The target is a TlpA family protein disulfide reductase from a Chitinophagaceae bacterium. Its binding site is made mostly of loops, which offer aromatic side chains, a few charges and exposed backbone to the binder, a nanobody of 119 residues.

Target sequence: MGNPVSLADFKGKYVLLDFWASWCVPCRAENPNIVKAFRTYKDKGFTVLGVALERPDDKQLWMDAIHKDQLTWTQVSDFKFWNNDVAKLYGIAAVPQNFLIDPNGKIIEKNIKGEELEKMLTELFVN

Starting nanobody sequence: QVQLAETGGGLVQPGGARTLSCAASESFFRALALGWYRQAPGKPRELVAEITTKGATYYGDSLKGRFTISRDNAANTVNLQMNNLAPEDTALYYCNAQKSRSDYVRAYWGQGTQVTVSS

Folding the sequences together gives this model.
């Protein structure tokens, strides 16, 4: 099973809860934007939690994707594919999807990508 | 519009066999993967079998050897051959497809076909 991780472990930080998968081409295309955001803001109270919808036999493919795409934040998968427990809790029917969660655990944005992600984080951390 | 349609369910005696068929629209048949899930009463839905467009297959742990998934490219169907059925195989069986778009991959589900194995 995947590692037990709770959003309470991230209290006091903005968290991008990122649903993705190694086999998901649009997810892989977005990963560089998330890497840039993480590197820019990780020391300013921002982090990412990656939840991957991987098949049971895809552990190596998952790890290879994390390495290749430089996804150096917390990564979890229960290897249940579309039956991923976290994905079901958040009603995920497609990937990529994400939620921006404030330091008190409240979801403040959904499905922010690319330039929109950069603008949002600039407003949160620079302005 | 009907995008995934399951057929082949019904009542089966223990030890029997049955083939389920999932007819897919052309766009769904060319999806990233097609497969079968099942949900028994009071249990979570579970993966039974999956086949990719390249022909790779994947089976749930307890089902390997009894169930076989295949593609029929001429008929645009994905078929599940089930052998040596037991009462614990009683469930609603769903066809599933993953369809890729430029900005996401989405899972789609059929309405399901019931397989009931008498005790």
């Amino acid at each position: 099973m995947g590692n037990p991780v709770s959003l309470a472990d991230f209290k006091g930080k903005y968290v991008l809860l990122d649903f993705w998968a190694s086999w998901c081409v649009p997810c892989r295309a977005e990963n560089p934007n998330i890497v840039k955001a993480f590197r820019t803001y990780k020391d300013k109270g921002f982090t990412v939690l990656g939840v991957a919808l991987e098949r049971p036999d895809d552990k190596q493919l998952w790890m290879d994707a994390i390495h290749k795409d430089q996804l150096t934040w917390t990564q979890v998968s229960d290897f249940k594919f579309w039956n991923n427990d976290v994905a079901k809790l958040y009603g995920i029917a497609a990937v990529p999807q994400n939620f921006l969660i404030d330091p008190n655990g409240k979801i403040i944005e959904k499905n922010i990508k690319g330039e929109e992600l950069e603008k949002m984080l600039t407003e949160l951390f620079v302005n | 519009q009907v995008q995934l349609a399951e057929t082949g369910g019904g009542l089966v005696q223990p030890g029997g066999a049955r083939t389920l068929s999932c007819a897919a629209s052309e766009s769904f048949f060319r999806a990233l993967a097609l497969g079968w899930y099942r949900q028994a009463p009071g249990k979570p839905r579970e993966l039974v079998a999956e086949i990719t467009t390249k022909g790779a297959t994947y089976y749930g742990d307890s089902l390997k050897g009894r169930f076989t998934i295949s593609r029929d490219n001429a008929a645009n169907t994905v078929n599940l051959q089930m052998n040596n059925l037991a009462p614990e195989d009683t469930a609603l069986y769903y066809c599933n497809a993953q369809k890729s778009r430029s900005d996401y991959v989405r899972a789609y589900w059929g309405q399901g076909t019931q397989v009931t194995v008498s005790s």

All structures and binding changes described here are computed predictions, not laboratory measurements. Residues are numbered sequentially along each chain, without an antibody numbering scheme. Each design is made from the baseline, the best design so far, and compared with it.

At the start, the binder's CDR3 loop makes most of the contacts: V105 and A107 form backbone hydrogen bonds with target V95 and A93, and Q98 lies against target F81 and W82. In CDR2, E50 forms a salt bridge with target R55, while framework residues Y37 and R45 meet target N83.

## Design 1: Q98K/D103N

Introducing Q98K/D103N into CDR3 decreases the predicted affinity. In the baseline, Q98 rests on target F81 and W82 and hydrogen-bonds to W82, while D103 has a backbone hydrogen bond with target K113. The mutant cannot be placed reliably, so its contacts are unknown. Burying a charged lysine may be costly, but either mutation could be responsible, and neither is kept.

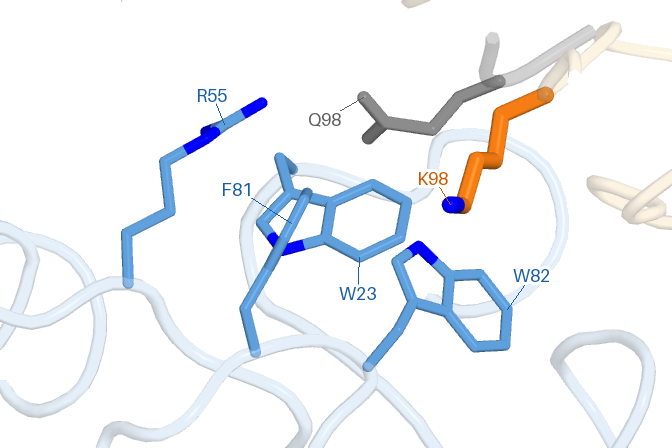
Binder Q98K beside target W23, R55, F81 and W82, with the old side chain gray, the new one orange and target residues blue. Dashes in these pictures mark polar contacts in a single prediction; some don't hold up in repeat predictions, and the text doesn't count them.

## Design 2: R30N

In this binder, R30N does not appreciably alter predicted binding. Neither arginine nor asparagine at this CDR1 position makes a lasting contact with the target, which probably explains why removing the charge matters so little. The baseline stays.

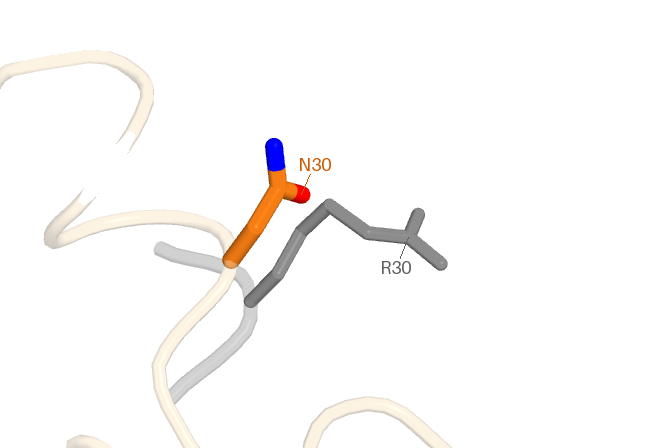
Binder R30N, with no target residue close enough to draw.

## Design 3: A56S

A56S brings essentially no change in modelled binding. Serine adds a hydroxyl to this CDR2 position but, like alanine, finds no steady partner on the target. The mutation is not carried forward.

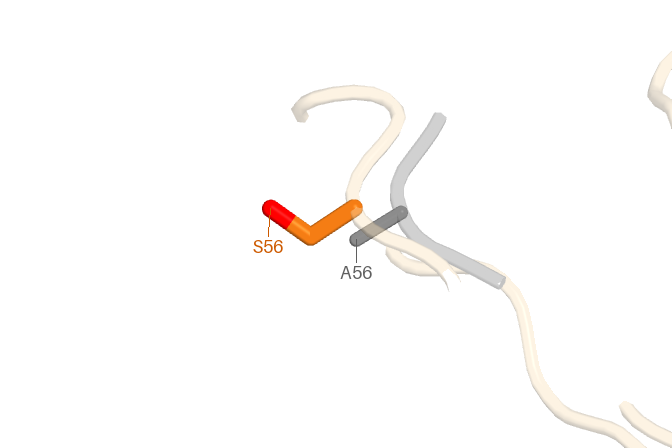
Binder A56S, with no target residue in drawing range.

## Design 4: Y58F/A107R

Against the target, the Y58F/A107R variant is predicted to perform worse than the baseline, and it is dropped. Y58 in CDR2 has no stable contact beforehand, whereas A107 in CDR3 sits against target W82 and pairs with the backbone of target A93. Arginine may be too long and polar there, though two mutations and an uncertain pose leave the cause open.

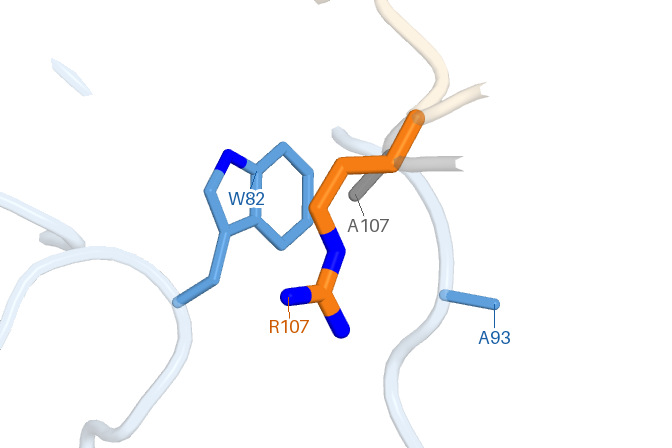
Binder A107R beside target W82 and A93.

## Design 5: Y104F/R106L/A107S

The model estimates that Y104F/R106L/A107S diminishes binding. In the baseline CDR3, Y104 grazes target P26, A94, V95 and P96, R106 lies against target A94, and A107 against target W82. No dependable pose emerges for the mutant. Together the changes may unsettle the stretch that pairs with the target's backbone, and all are discarded.

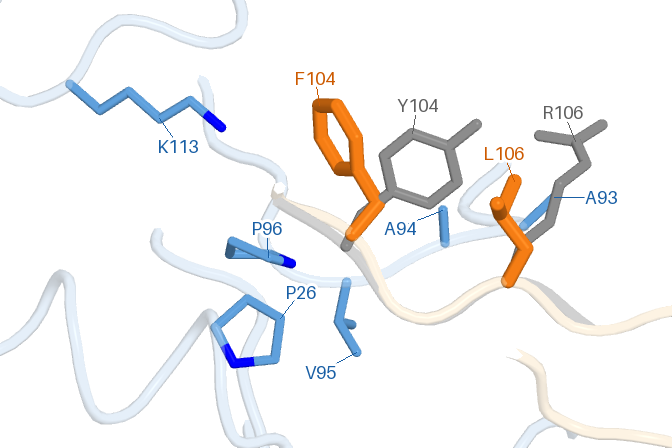
Binder Y104F and R106L near target P26, A93, A94, V95, P96 and K113.

## Design 6: R101V/A107V

Introducing R101V/A107V into CDR3 leaves predicted affinity about the same. Position 101 gives up only a glancing touch on target P26. V107 keeps the backbone hydrogen bond with target A93 and packs against that residue as well as target W82. A small hydrophobic side chain appears to be tolerated here, but the baseline stays.

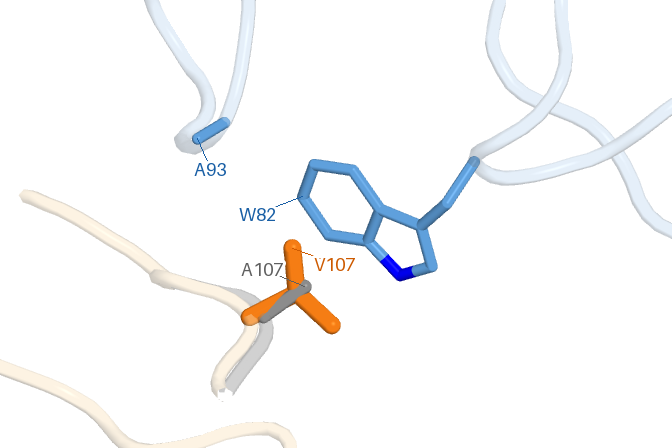
Binder A107V beside target W82 and A93.

## Design 7: Y58W

In this binder, Y58W greatly boosts predicted binding. Where the CDR2 tyrosine has no steady contact, tryptophan lies against target P56 and D57 and hydrogen-bonds to D57. Its larger ring system plausibly spans the gap, offering a flat face to the proline and an NH donor to the aspartate. As the only mutation, Y58W earns the credit, and it enters the baseline.

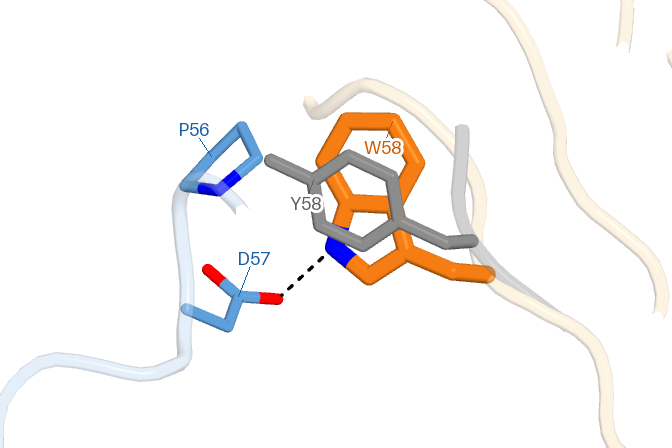
Binder Y58W beside target P56 and D57.

## Design 8: D103K

D103K gives a far worse binder in the prediction and is rejected. In the current baseline, this CDR3 aspartate only brushes target P26, P96 and K113; lysine brushes just the prolines. So small a contact change hardly explains the loss. Electrostatics may, since the mutation turns a negative charge positive near target K113.

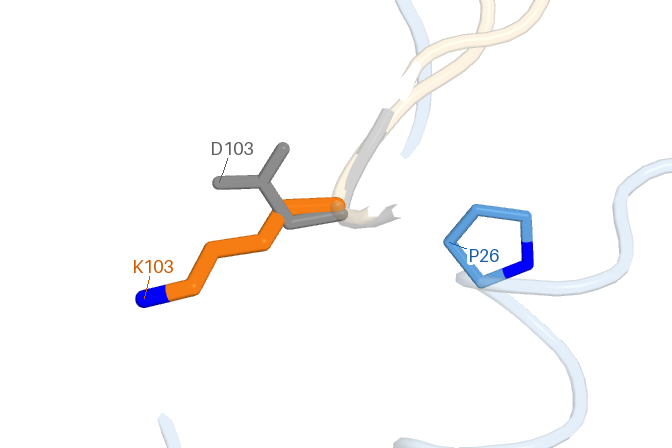
Binder D103K beside target P26.

## Design 9: Q98V/R106F/A107W

The Q98V/R106F/A107W variant is predicted to perform far worse than the baseline, which stands. The replaced CDR3 residues contact target F81, W82, A93 and A94, and the mutant has no trustworthy pose. Two bulky rings may crowd the paired backbones, and valine cannot reproduce glutamine's hydrogen bond to target W82, but these effects cannot be separated.

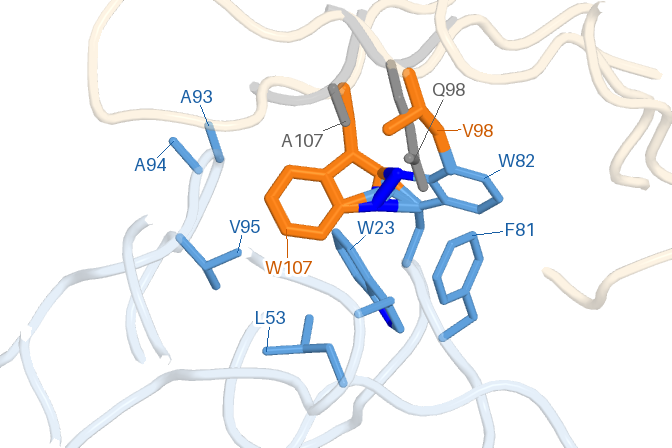
Binder A107W and Q98V among target W23, L53, F81, W82, A93, A94 and V95.

## Design 10: T52Q/Q98M/Y104R

The model estimates that T52Q/Q98M/Y104R boosts binding, and all three join the baseline. In CDR3, M98 gives up the hydrogen bond to target W82 but reaches target W23 as well as F81 and W82. A flexible, nonpolar methionine should suit this aromatic cluster.

R104 settles against target A94 and V95, which tyrosine only grazes, and neighboring D103 gains a salt bridge with target K113. In CDR2, Q52 lightly touches target R55, where threonine has no steady contact. The gain belongs to the combination, since no mutation is tested alone.

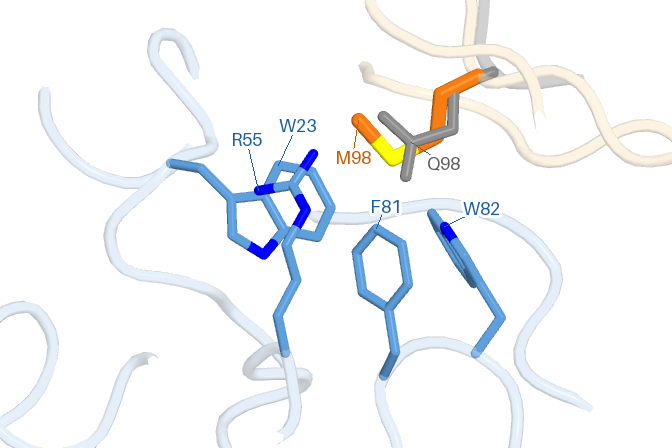
Binder Q98M beside target W23, R55, F81 and W82.

## Design 11: M98V/V105A

Introducing M98V/V105A sharply decreases predicted affinity, so neither is kept. V98 still meets target W23, F81 and W82. A105 retains target W23 and the backbone bond with target V95 but loses target P26, and the salt bridge from binder D103 to target K113 disappears. Shortening both CDR3 side chains probably loosens the packing, even though most partners remain.

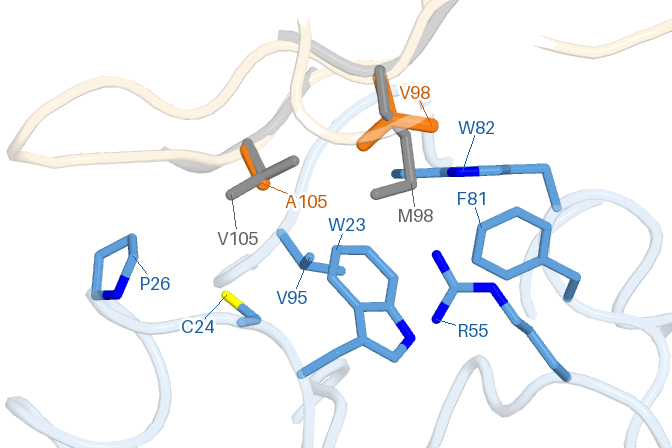
Binder V105A and M98V among target W23, C24, P26, R55, F81, W82 and V95.

## Design 12: V105M

In this binder, V105M greatly reduces predicted binding. Methionine keeps valine's contacts with target W23, P26 and V95 and adds target C24, while binder E50 loses its packing against target F81. The longer side chain may fit only by shifting the binder, so an added contact need not mean a better fit. Valine stays.

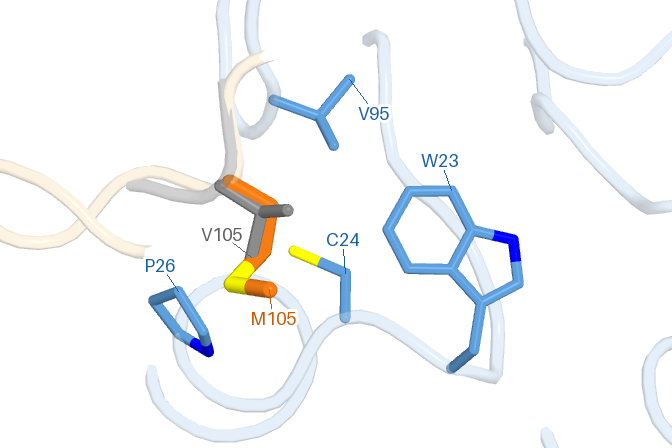
Binder V105M beside target W23, C24, P26 and V95.

## Design 13: F28H/Y59I

F28H/Y59I gives a better predicted binder and becomes the baseline. Neither position 28 in CDR1 nor 59 in CDR2 steadily contacts the target, before or after. Elsewhere, binder W58 stops packing against target D57, and binder D103 loses its salt bridge with target K113. The contacts do not explain this gain; an effect on loop shape is one possibility.

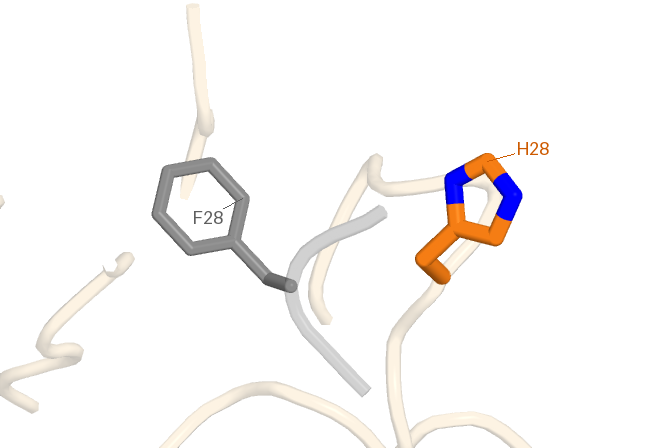
Binder F28H, with the old binder laid onto the new pose and no target residue close enough to draw.

## Design 14: E50Y/D103T/R104Y

The E50Y/D103T/R104Y variant is predicted to perform on par with the baseline and is not adopted. Y50 still lies against target R55 and F81 but cannot form the salt bridge. T103 makes the same faint contacts as aspartate. Y104 trades packing on target A94 for light touches, while removing a positive charge close to target K113. A lost attraction and a relieved repulsion may roughly cancel.

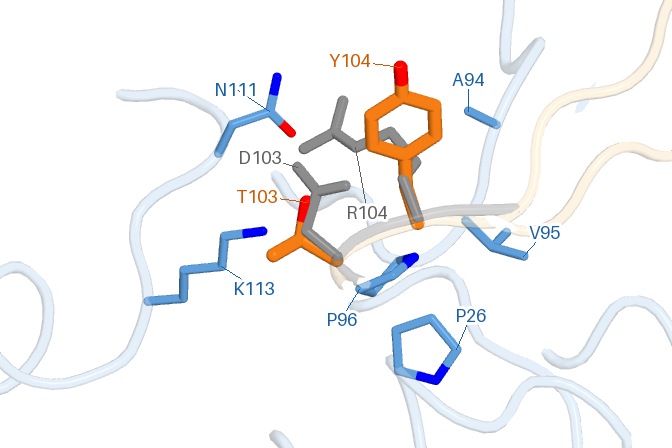
Binder R104Y and D103T near target P26, A94, V95, P96, N111 and K113.

## Design 15: R104F/A107G

The model estimates that R104F/A107G diminishes binding, and the baseline holds. F104 removes the like charge near target K113 but only skims the surface around target A94. G107 keeps the backbone bond with target A93 and loses the packing against target W82. Binder Y37 gains a hydrogen bond to that tryptophan's backbone, and binder W58 packs against target D57 again. Thinner packing and a more flexible CDR3 may outweigh those gains.

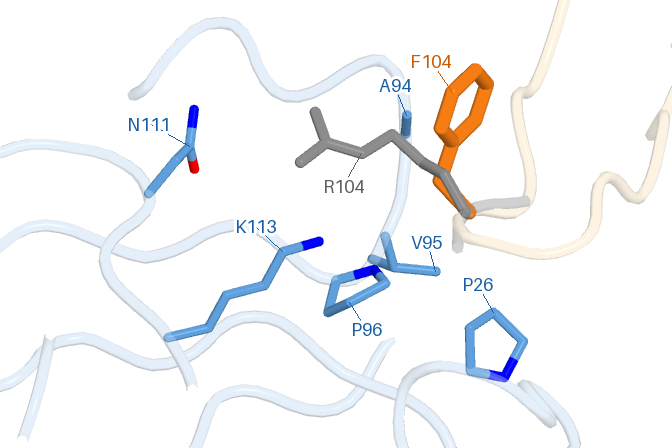
Binder R104F near target P26, A94, V95, P96, N111 and K113.

## Design 16: A33S/T53S

Introducing A33S/T53S increases predicted affinity, and both are carried forward. Position 33 in CDR1 gains a hydroxyl and position 53 in CDR2 loses a methyl group. Neither the old nor the new residues engage the target consistently, so the contacts offer no explanation.

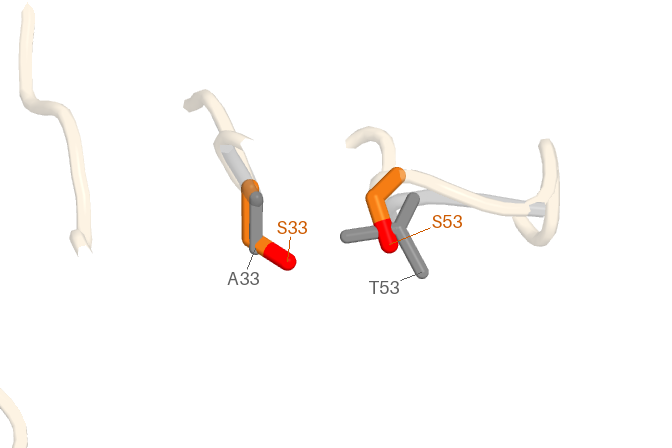
Binder A33S and T53S, with no target residue near enough to show.

## Design 17: E50L/R101K/D103V

In this binder, E50L/R101K/D103V strongly reduces predicted binding and is discarded. L50 stays against target R55 and F81 without the salt bridge, while K101 and V103 keep their predecessors' faint contacts. Binder W58 also loses its hydrogen bond to target D57. Design 14 gives up the same salt bridge at no net cost, so losing both polar links, with nothing to compensate, may be what matters here.

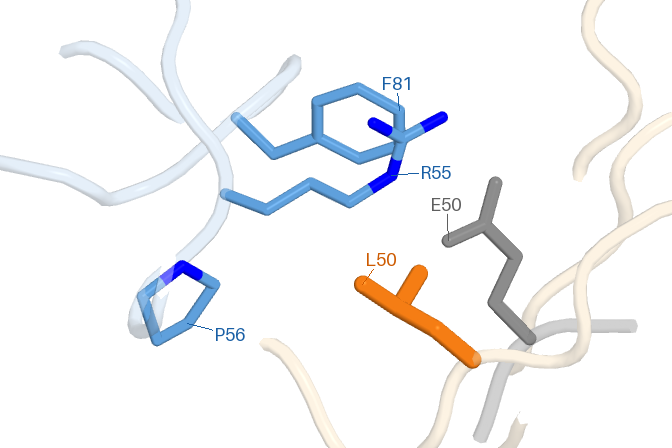
Binder E50L beside target R55, P56 and F81.

## The final design and what the target favors

The best overall is design 16, which carries F28H/A33S/T52Q/T53S/Y58W/Y59I/Q98M/Y104R. It is predicted to bind far better than the starting nanobody, with a confidently modelled interface.

Final sequence: QVQLAETGGGLVQPGGARTLSCAASESHFRALSLGWYRQAPGKPRELVAEIQSKGATWIGDSLKGRFTISRDNAANTVNLQMNNLAPEDTALYYCNAMKSRSDRVRAYWGQGTQVTVSS

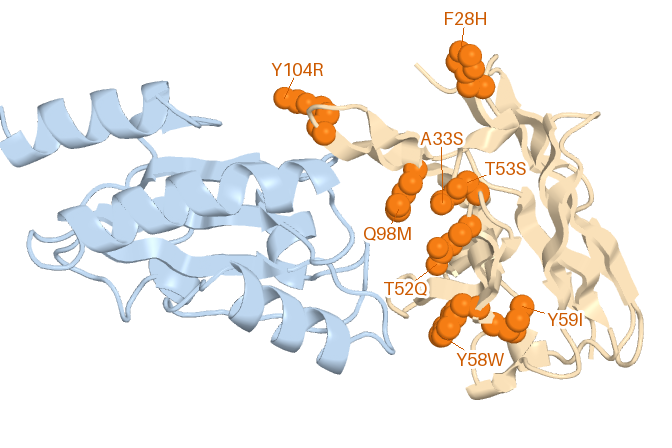
The whole final complex, with the target pale blue, the binder pale orange and side chains that differ from the start as orange spheres.

The predictions favor a CDR3 that pairs with the backbone of target A93 and V95 and carries compact hydrophobic side chains there: valine at 105, and alanine or valine at 107. Between them, R106 rests on target A94. Methionine at binder position 98 appears to suit target W23, F81 and W82, although its benefit is seen only in combination.

In CDR2, the clearest preference is tryptophan at 58, which reaches target P56 and D57. Glutamate at 50 complements target R55, though tyrosine is tolerated alongside other changes. The unmutated framework completes the interface, with Y37 and R45 on target N83, L47 on target P56 and W109 on target W82.

The predictions disfavor lysine at binder position 103 and methionine at 105, each tested alone. With less certainty, because they come in combinations, they also argue against leucine at 50, lysine or valine at 98, alanine at 105, and glycine, serine or bulky residues at 107. Some favored mutations in CDR1 and CDR2 make no steady target contact, so positions outside the interface are also worth exploring.